A nanobody against a DUF2577 protein from Bacillales

The starting design is a 126-residue nanobody that leans mainly on its CDR3 loop to engage the target, a DUF2577 domain-containing protein from Bacillales, possibly just one domain of it. All structures and binding effects described here are computed, not measured.

Target sequence: MSLKQKMLKIAEQAQHASSPVMLVKGEVVSPPPNISVRLKSNSKLVIPSSMIMIAEHLKNHSRQIRVNGGSTNTYEFMDELKSGDKVMVASIQGGQSFFIIDRY

Starting nanobody: EVQLVESGGGLVQAGDSLRLSCTASGRLPTIVLMAWFRQAPGKEREFVSVIRRSDGSTDYADSVRGRFSISADSAKNTVYLQMNSLKPEDTAVYYCAVLFLEAEELLTEPEDYFHWGQGTQVTVSS

Modelled complex:
């Protein structure tokens, strides 16, 4: 089997593999706790909260920060997603679940 | 993992009929739409037909309307494409696609679908 034939076979097998992760753009329609995201590719497609995972930095959270070995201070990050936020979303398992990676 | 397997492709003569099937297997959420697309060599993947599982509503590309018929097995995750009066222009790889997201309209763009089968070749000789 030639290199070209091997490469064509590999490409064909990849085409038949599990659906790859796809990166798609979206917009938050409703915010947490019942988050939903409208896909930019088709405004009639809305991902419901049951299929959405949100990256931890996009939630309200706290961090403890120490500067120069001194005492720690607690900082609250009010980063929760809001309606209208533009987001990059990873489609997982052929669109069975979606991971919101970040705002853009 | 959801797998889509198309079958029923082959070599036929113009005017013949052919029936494609596509079965979705694995552990899957409710399928909302099932669709057929096709891709001829050197061309973009184009819409053929779609059916909504819940109510059986359908749509077709203008180039196949009246000749092709989409149907679904209500008891199984299987969609069929009956292709009648085949033409050489119908020569393509035919792909099955599914949608798990709710959609108020029948969706006809390849970008609307995230899960695809491997394809089955249909060749229509003159």

Numbering is sequential along each chain rather than by an antibody scheme. In CDR3, L101 lies against target L45, I47 and F98, and L107 also meets target L45. Binder F114 covers target M22, L39, G94 and G95, while F100 and the CDR1 residue P29 flank target Q96. The polar links run from binder E105 to target K44, a salt bridge, and from binder D112 and H115 to target N42 and S19, both hydrogen bonds. Each step alters the nanobody and is judged against the incumbent, the best design so far.

The first step combines L99→N and L101→F in CDR3. L99 grazes target L45, and L101 sits on the hydrophobic patch of target L45, I47 and F98. The variant's predicted affinity is decreased relative to the start. It cannot be placed reliably on the target, and either substitution could be responsible.

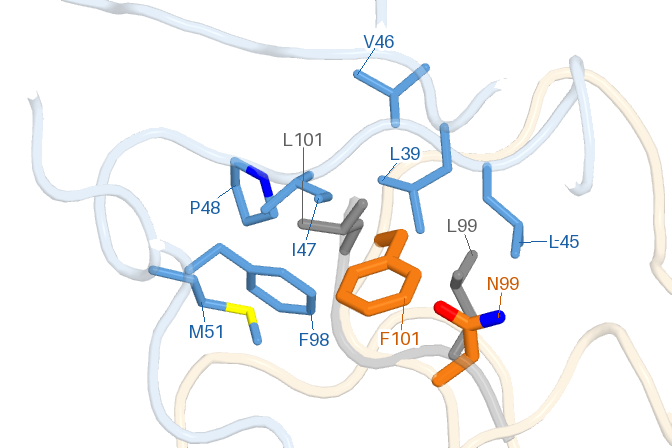
L99→N and L101→F near target L45, I47 and F98, with old side chains gray, new ones orange and target residues blue. Only one of the repeated predictions is pictured each time, with dashes for its possible hydrogen bonds; only those that persist from model to model count as bonds in the text.

Next comes L101→F alone, on the same patch. Under this substitution, predicted affinity moves downward. Again no dependable pose emerges. Both side chains are hydrophobic, so I suspect shape: a flat, rigid ring may not settle where a branched leucine does.

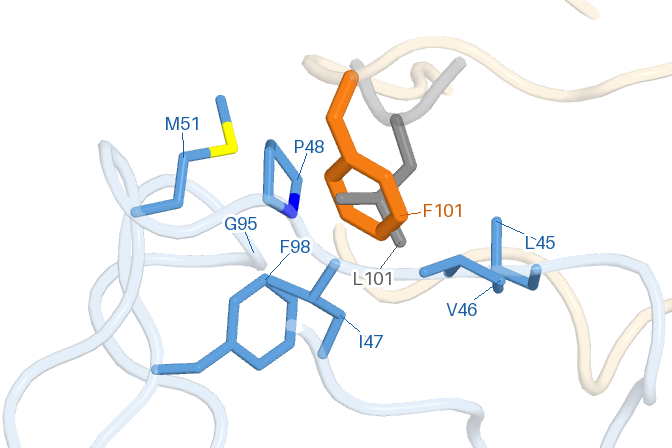
L101→F with target L45, I47, M51 and F98.

R27→V in CDR1 is paired with F100→L in CDR3. R27 brushes target Q96, and F100 rests against it. The pair is predicted to be a setback. The binding mode becomes uncertain, perhaps because two smaller side chains give that glutamine less support.

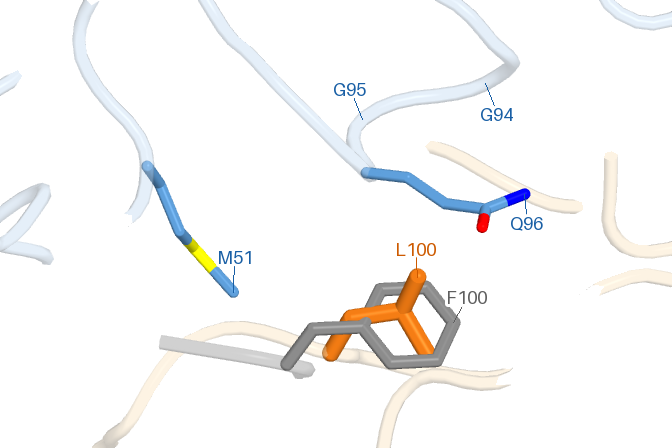
F100→L with target M51, G94, G95 and Q96.

In CDR3, F100→S removes the ring beside target Q96, and D112→F replaces the hydrogen-bond partner of target N42. This form is expected to perform worse than the incumbent. It has no clear pose. Serine offers little packing surface and a phenylalanine side chain cannot hydrogen-bond to the asparagine, so either loss could matter.

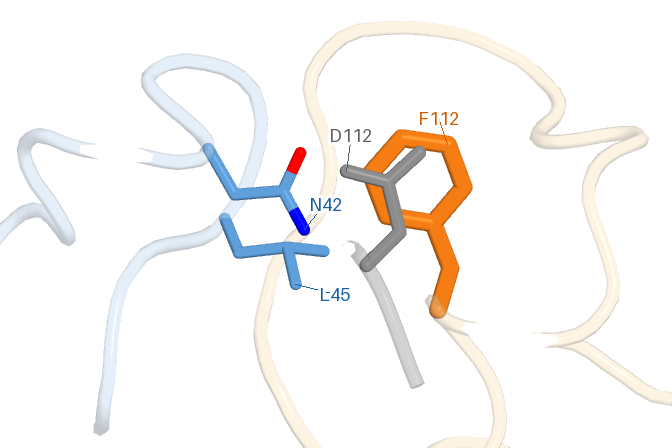
D112→F with target N42 and L45.

E111→L changes a CDR3 glutamate that only skims target S41. The predicted call is essentially no effect on binding. The leucine makes no lasting contact, which suggests a peripheral position. The starting design remains the incumbent.

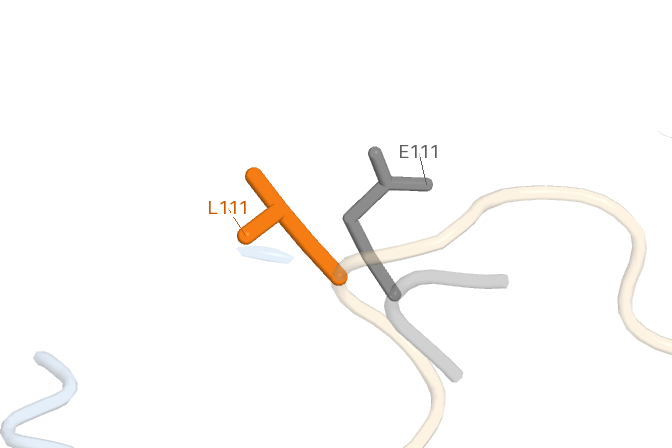
E111→L, with no target residue close enough to draw.

P29→G replaces the CDR1 proline lying against target Q96. Predicted affinity is greatly increased, and this variant becomes the incumbent. Binder G29 and R27 now both make backbone hydrogen bonds to Q96, while F100 and the framework residue V2 reach target G94. Glycine restores the backbone NH that proline lacks and loosens the loop, which plausibly lets CDR1 fit around the glutamine.

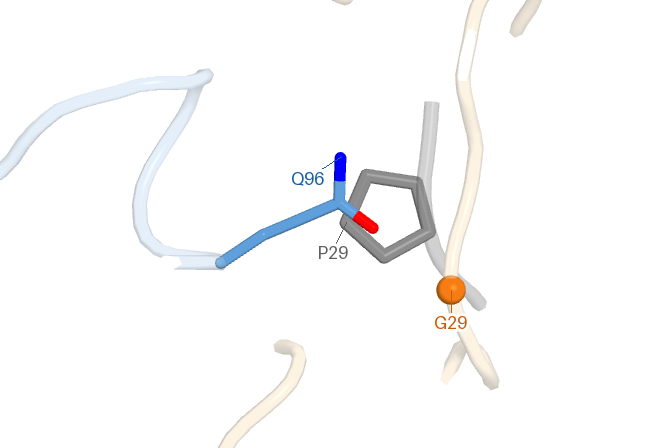
P29→G beside target Q96.

L101→F is tried on this background, where the leucine contacts target I47, M51 and F98. Modelled affinity moves sharply downward. No reliable pose survives, again consistent with a ring fitting this patch poorly.

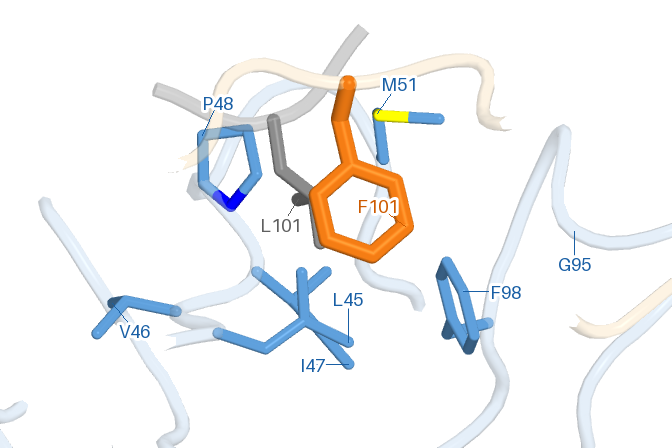
L101→F with target I47, M51 and F98.

L28→I and G29→P come together in CDR1. L28 lightly touches target Q96, and G29 hydrogen-bonds to it. The pair is predicted to be a major setback. The placement becomes unreliable, possibly because proline undoes the backbone arrangement that glycine allowed, although the isoleucine's share is unknown.

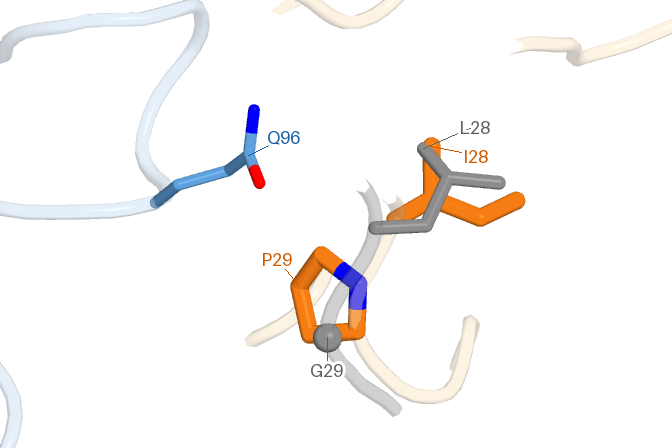
L28→I and G29→P beside target Q96.

R27→G in CDR1 accompanies Y113→M in CDR3. R27 has its backbone hydrogen bond to target Q96, and Y113 just reaches target M22. This form is expected to perform far worse than the incumbent. Its pose is unresolved. A further glycine might make CDR1 too mobile, or the tyrosine might have braced CDR3.

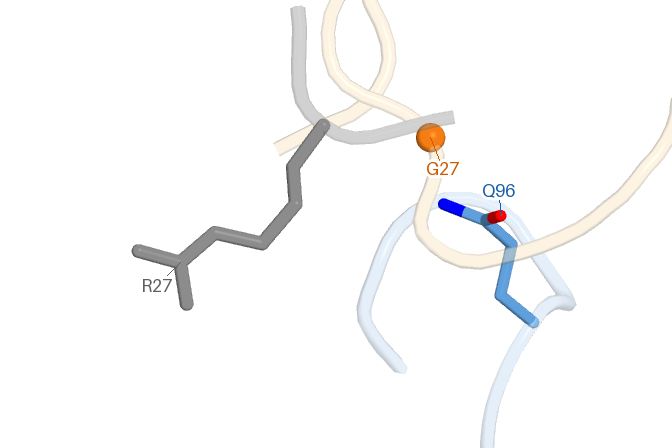
R27→G beside target Q96, with the variant laid onto the earlier design's pose.

L99→N is now made alone, at a CDR3 position with no steady target contact in the incumbent. The prediction is much reduced binding. The asparagine grazes target L45 and binder L101 gains contact there, but binder V2 leaves target G94. These small changes hardly explain the size of the drop; the leucine may help shape the loop.

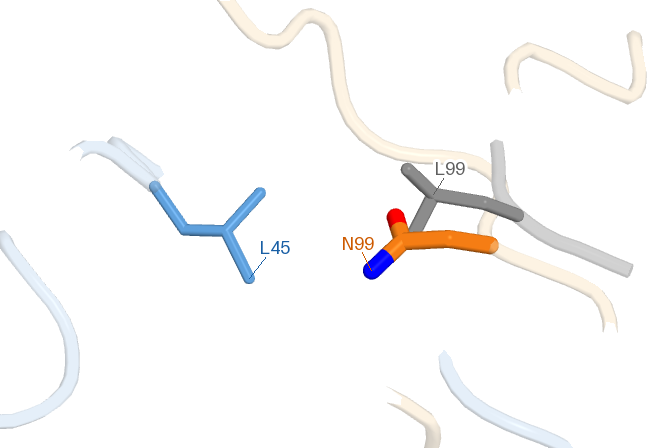
L99→N beside target L45.

E102→V and L107→N alter two CDR3 neighbours of target L45, the glutamate touching it lightly and the leucine resting on it. Predicted affinity is greatly decreased. No convincing pose is found. A polar amide in place of leucine against a hydrophobic residue is a reasonable suspect, but the valine is not tested separately.

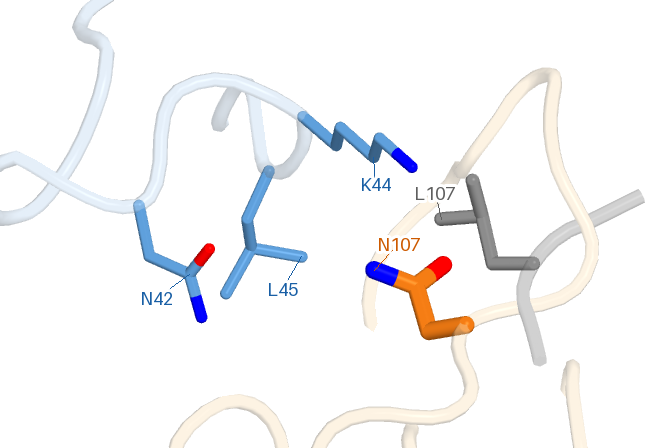
L107→N with target N42, K44 and L45.

E102→L and F114→Y are combined in CDR3. E102 grazes target L45, while F114 now lies among target M22, V24, L39, S91 and F98. Under this pair, predicted affinity moves upward, giving a new incumbent.

The pose shifts. Binder L102 lies against target V46 and P48 and forms a backbone-to-backbone hydrogen bond with V46. Binder Y114, L99 and L101 gather on target L45, and F100 reaches target M51. In exchange, binder V2 and F100 leave target G94, and E105 no longer lies against target K44. Leucine probably suits this nonpolar stretch better than a charged glutamate, while tyrosine's hydroxyl may favor leaving the old hydrophobic site. Neither can take the credit alone.

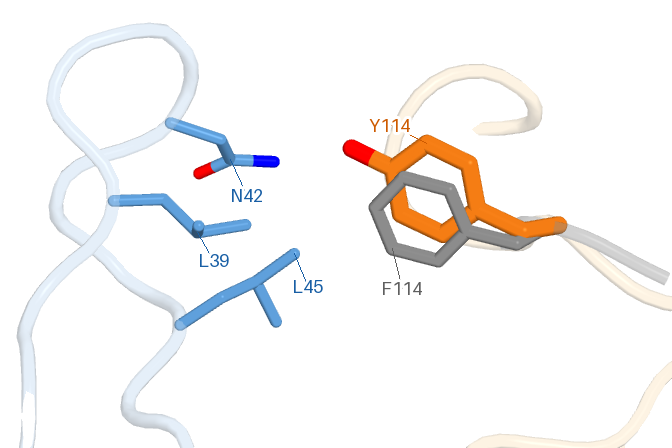
F114→Y with target L39, N42 and L45, with the old binder laid onto the new pose.

L28→I and G29→P are applied to this incumbent, in which L28 still skims target Q96 and G29 hydrogen-bonds to it. The pair is predicted to be an improvement and is carried forward. I28 stays marginal, but P29 now contacts target M51 as well as Q96, and binder V2 gains a backbone hydrogen bond to Q96. The same pair fared badly before, so the shifted pose seems to have given the proline ring a useful surface to rest on.

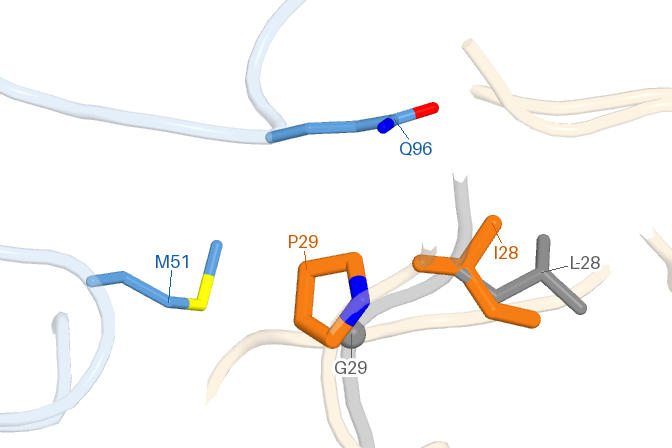
L28→I and G29→P with target M51 and Q96.

L101→F is tested with the leucine now surrounded by target L39, L45, I47, M51 and F98. This form is expected to perform worse than the incumbent. The ring touches the same residues, so contacts alone do not explain the loss; a less comfortable fit is my guess.

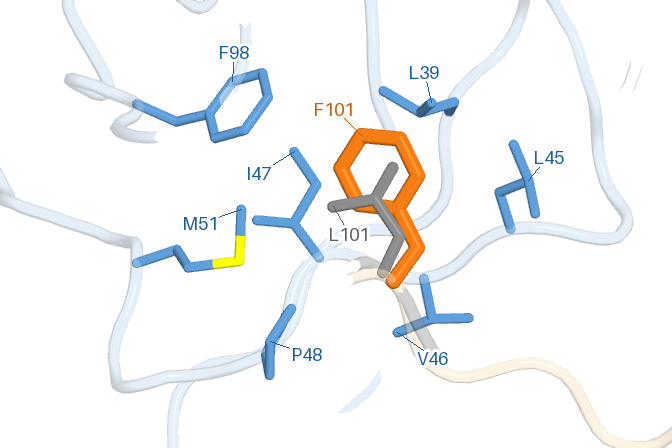
L101→F among target L39, L45, I47, M51 and F98.

L99→N joins L101→F, with L99 now resting on target L45 and L101 in the same hydrophobic cluster. The predicted call is reduced binding. N99 keeps only a glancing contact with L45, while F101 adds target V46. That added contact evidently brings no net gain, and asparagine is probably a poor partner for the target's leucine.

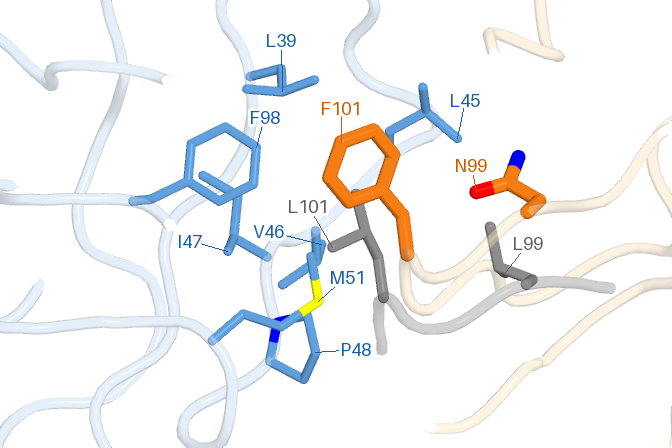
L99→N and L101→F with target L45, V46, I47 and F98.

V32→Q, at a CDR1 position without steady target contact, is paired with L101→F in that cluster. Predicted affinity is greatly decreased. Q32 makes no lasting contact either and F101 keeps the leucine's neighbours, but binder V2 loses its hydrogen bond to target Q96. The drop exceeds that for L101→F alone, so V32 may support the loops indirectly.

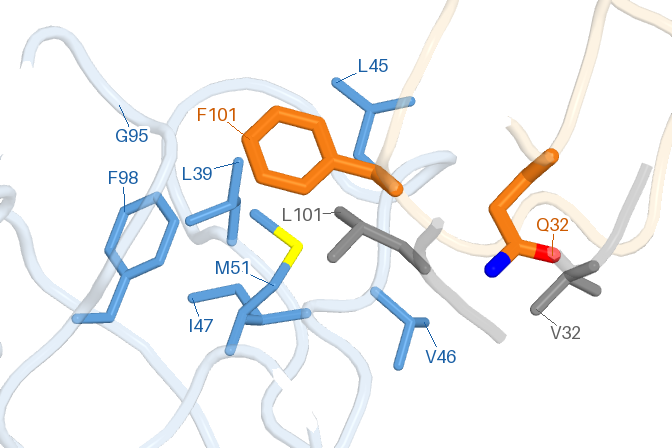
V32→Q and L101→F, with target L39, L45, I47, M51 and F98.

L102→W and L107→F enlarge two CDR3 leucines, the first lying on target V46 and P48, the second now against target K44. Under this pair, modelled affinity moves steeply downward. The complex has no well-defined pose. Either ring might crowd the target, and tryptophan could disturb the backbone pairing with V46.

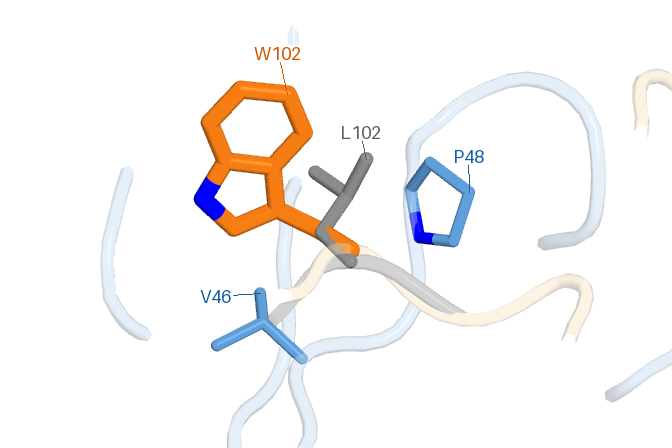
L102→W with target V46 and P48, with the variant laid onto the earlier design's pose.

L107→A trims the side chain lying against target K44. It is predicted to be a large setback. The nanobody can no longer be placed reliably. This single substitution suggests that the leucine's bulk matters, perhaps by covering the lysine's aliphatic stem or by holding CDR3 in shape.

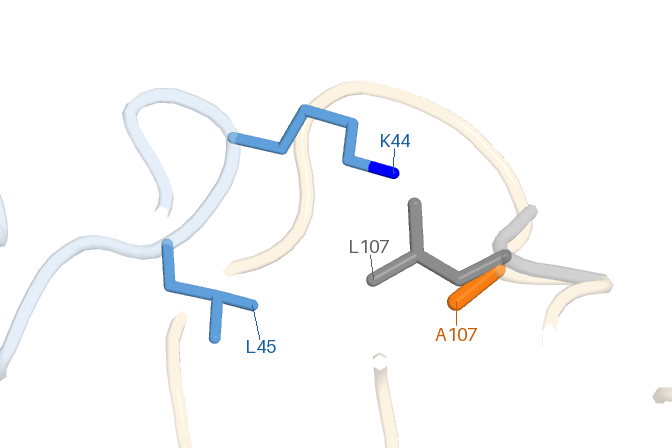
L107→A with target K44 and L45, with the variant laid onto the earlier design's pose.

F100→Y accompanies L101→F. F100 contacts target M51 and Q96, and L101 occupies its hydrophobic cluster. This form is expected to perform far worse than the incumbent. Y100 keeps M51 but loses Q96, and F101 loses target I47. Binder V2 and P29 also let go of Q96, and H115 loses its hydrogen bond to the backbone of target G94. Since L101→F alone costs less, the added hydroxyl may help pry this edge open.

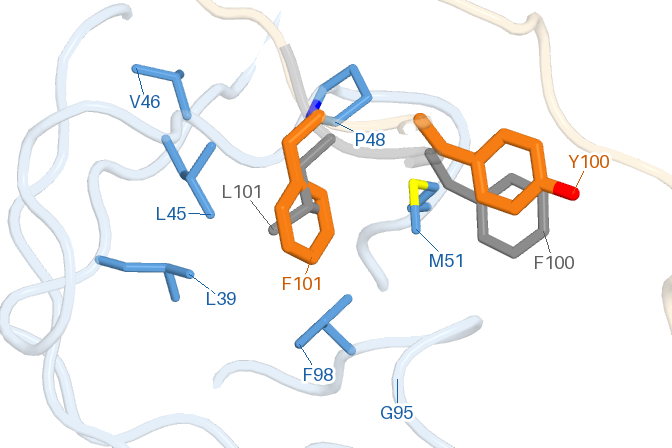
F100→Y and L101→F with target L39, L45, M51 and F98.

The best design overall carries L28→I, E102→L and F114→Y, with position 29 back at proline. It is predicted to bind far better than the start, and its modelled interface is well defined.

Final nanobody: EVQLVESGGGLVQAGDSLRLSCTASGRIPTIVLMAWFRQAPGKEREFVSVIRRSDGSTDYADSVRGRFSISADSAKNTVYLQMNSLKPEDTAVYYCAVLFLLAEELLTEPEDYYHWGQGTQVTVSS

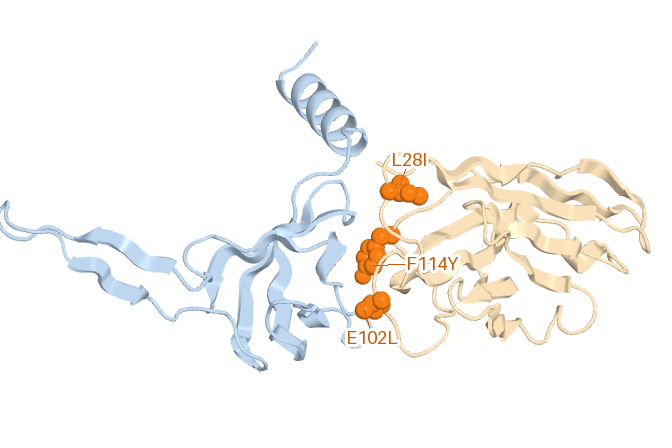
The final complex, with the target pale blue, the binder pale orange and side chains that differ from the start as orange spheres.

The predictions favor a binder that covers the target's hydrophobic patch with leucines. Binder L101 is central, against target L39, L45, I47, M51 and F98, and every variant with phenylalanine there falls behind. Binder L99 and Y114 cover target L45, L102 lies on target V46 and P48 with a backbone bond to V46, and L107 meets target K44. The gains from L102 and Y114 are seen only together.

At the edge, the models favor binder F100 against target M51 and Q96, with glycine at binder position 29 in the earlier pose and proline, alongside I28, in the later one. Polar contacts complete the rim: binder V2 to target Q96, H115 to target G94, and D112 to target N42 and K44. The clearest things to avoid are phenylalanine at binder position 101, asparagine at 99 and alanine at 107. Replacing binder R27, V32, F100, D112 or Y113, or putting rings at 102 and 107, also looks unfavorable, though only on the evidence of paired substitutions.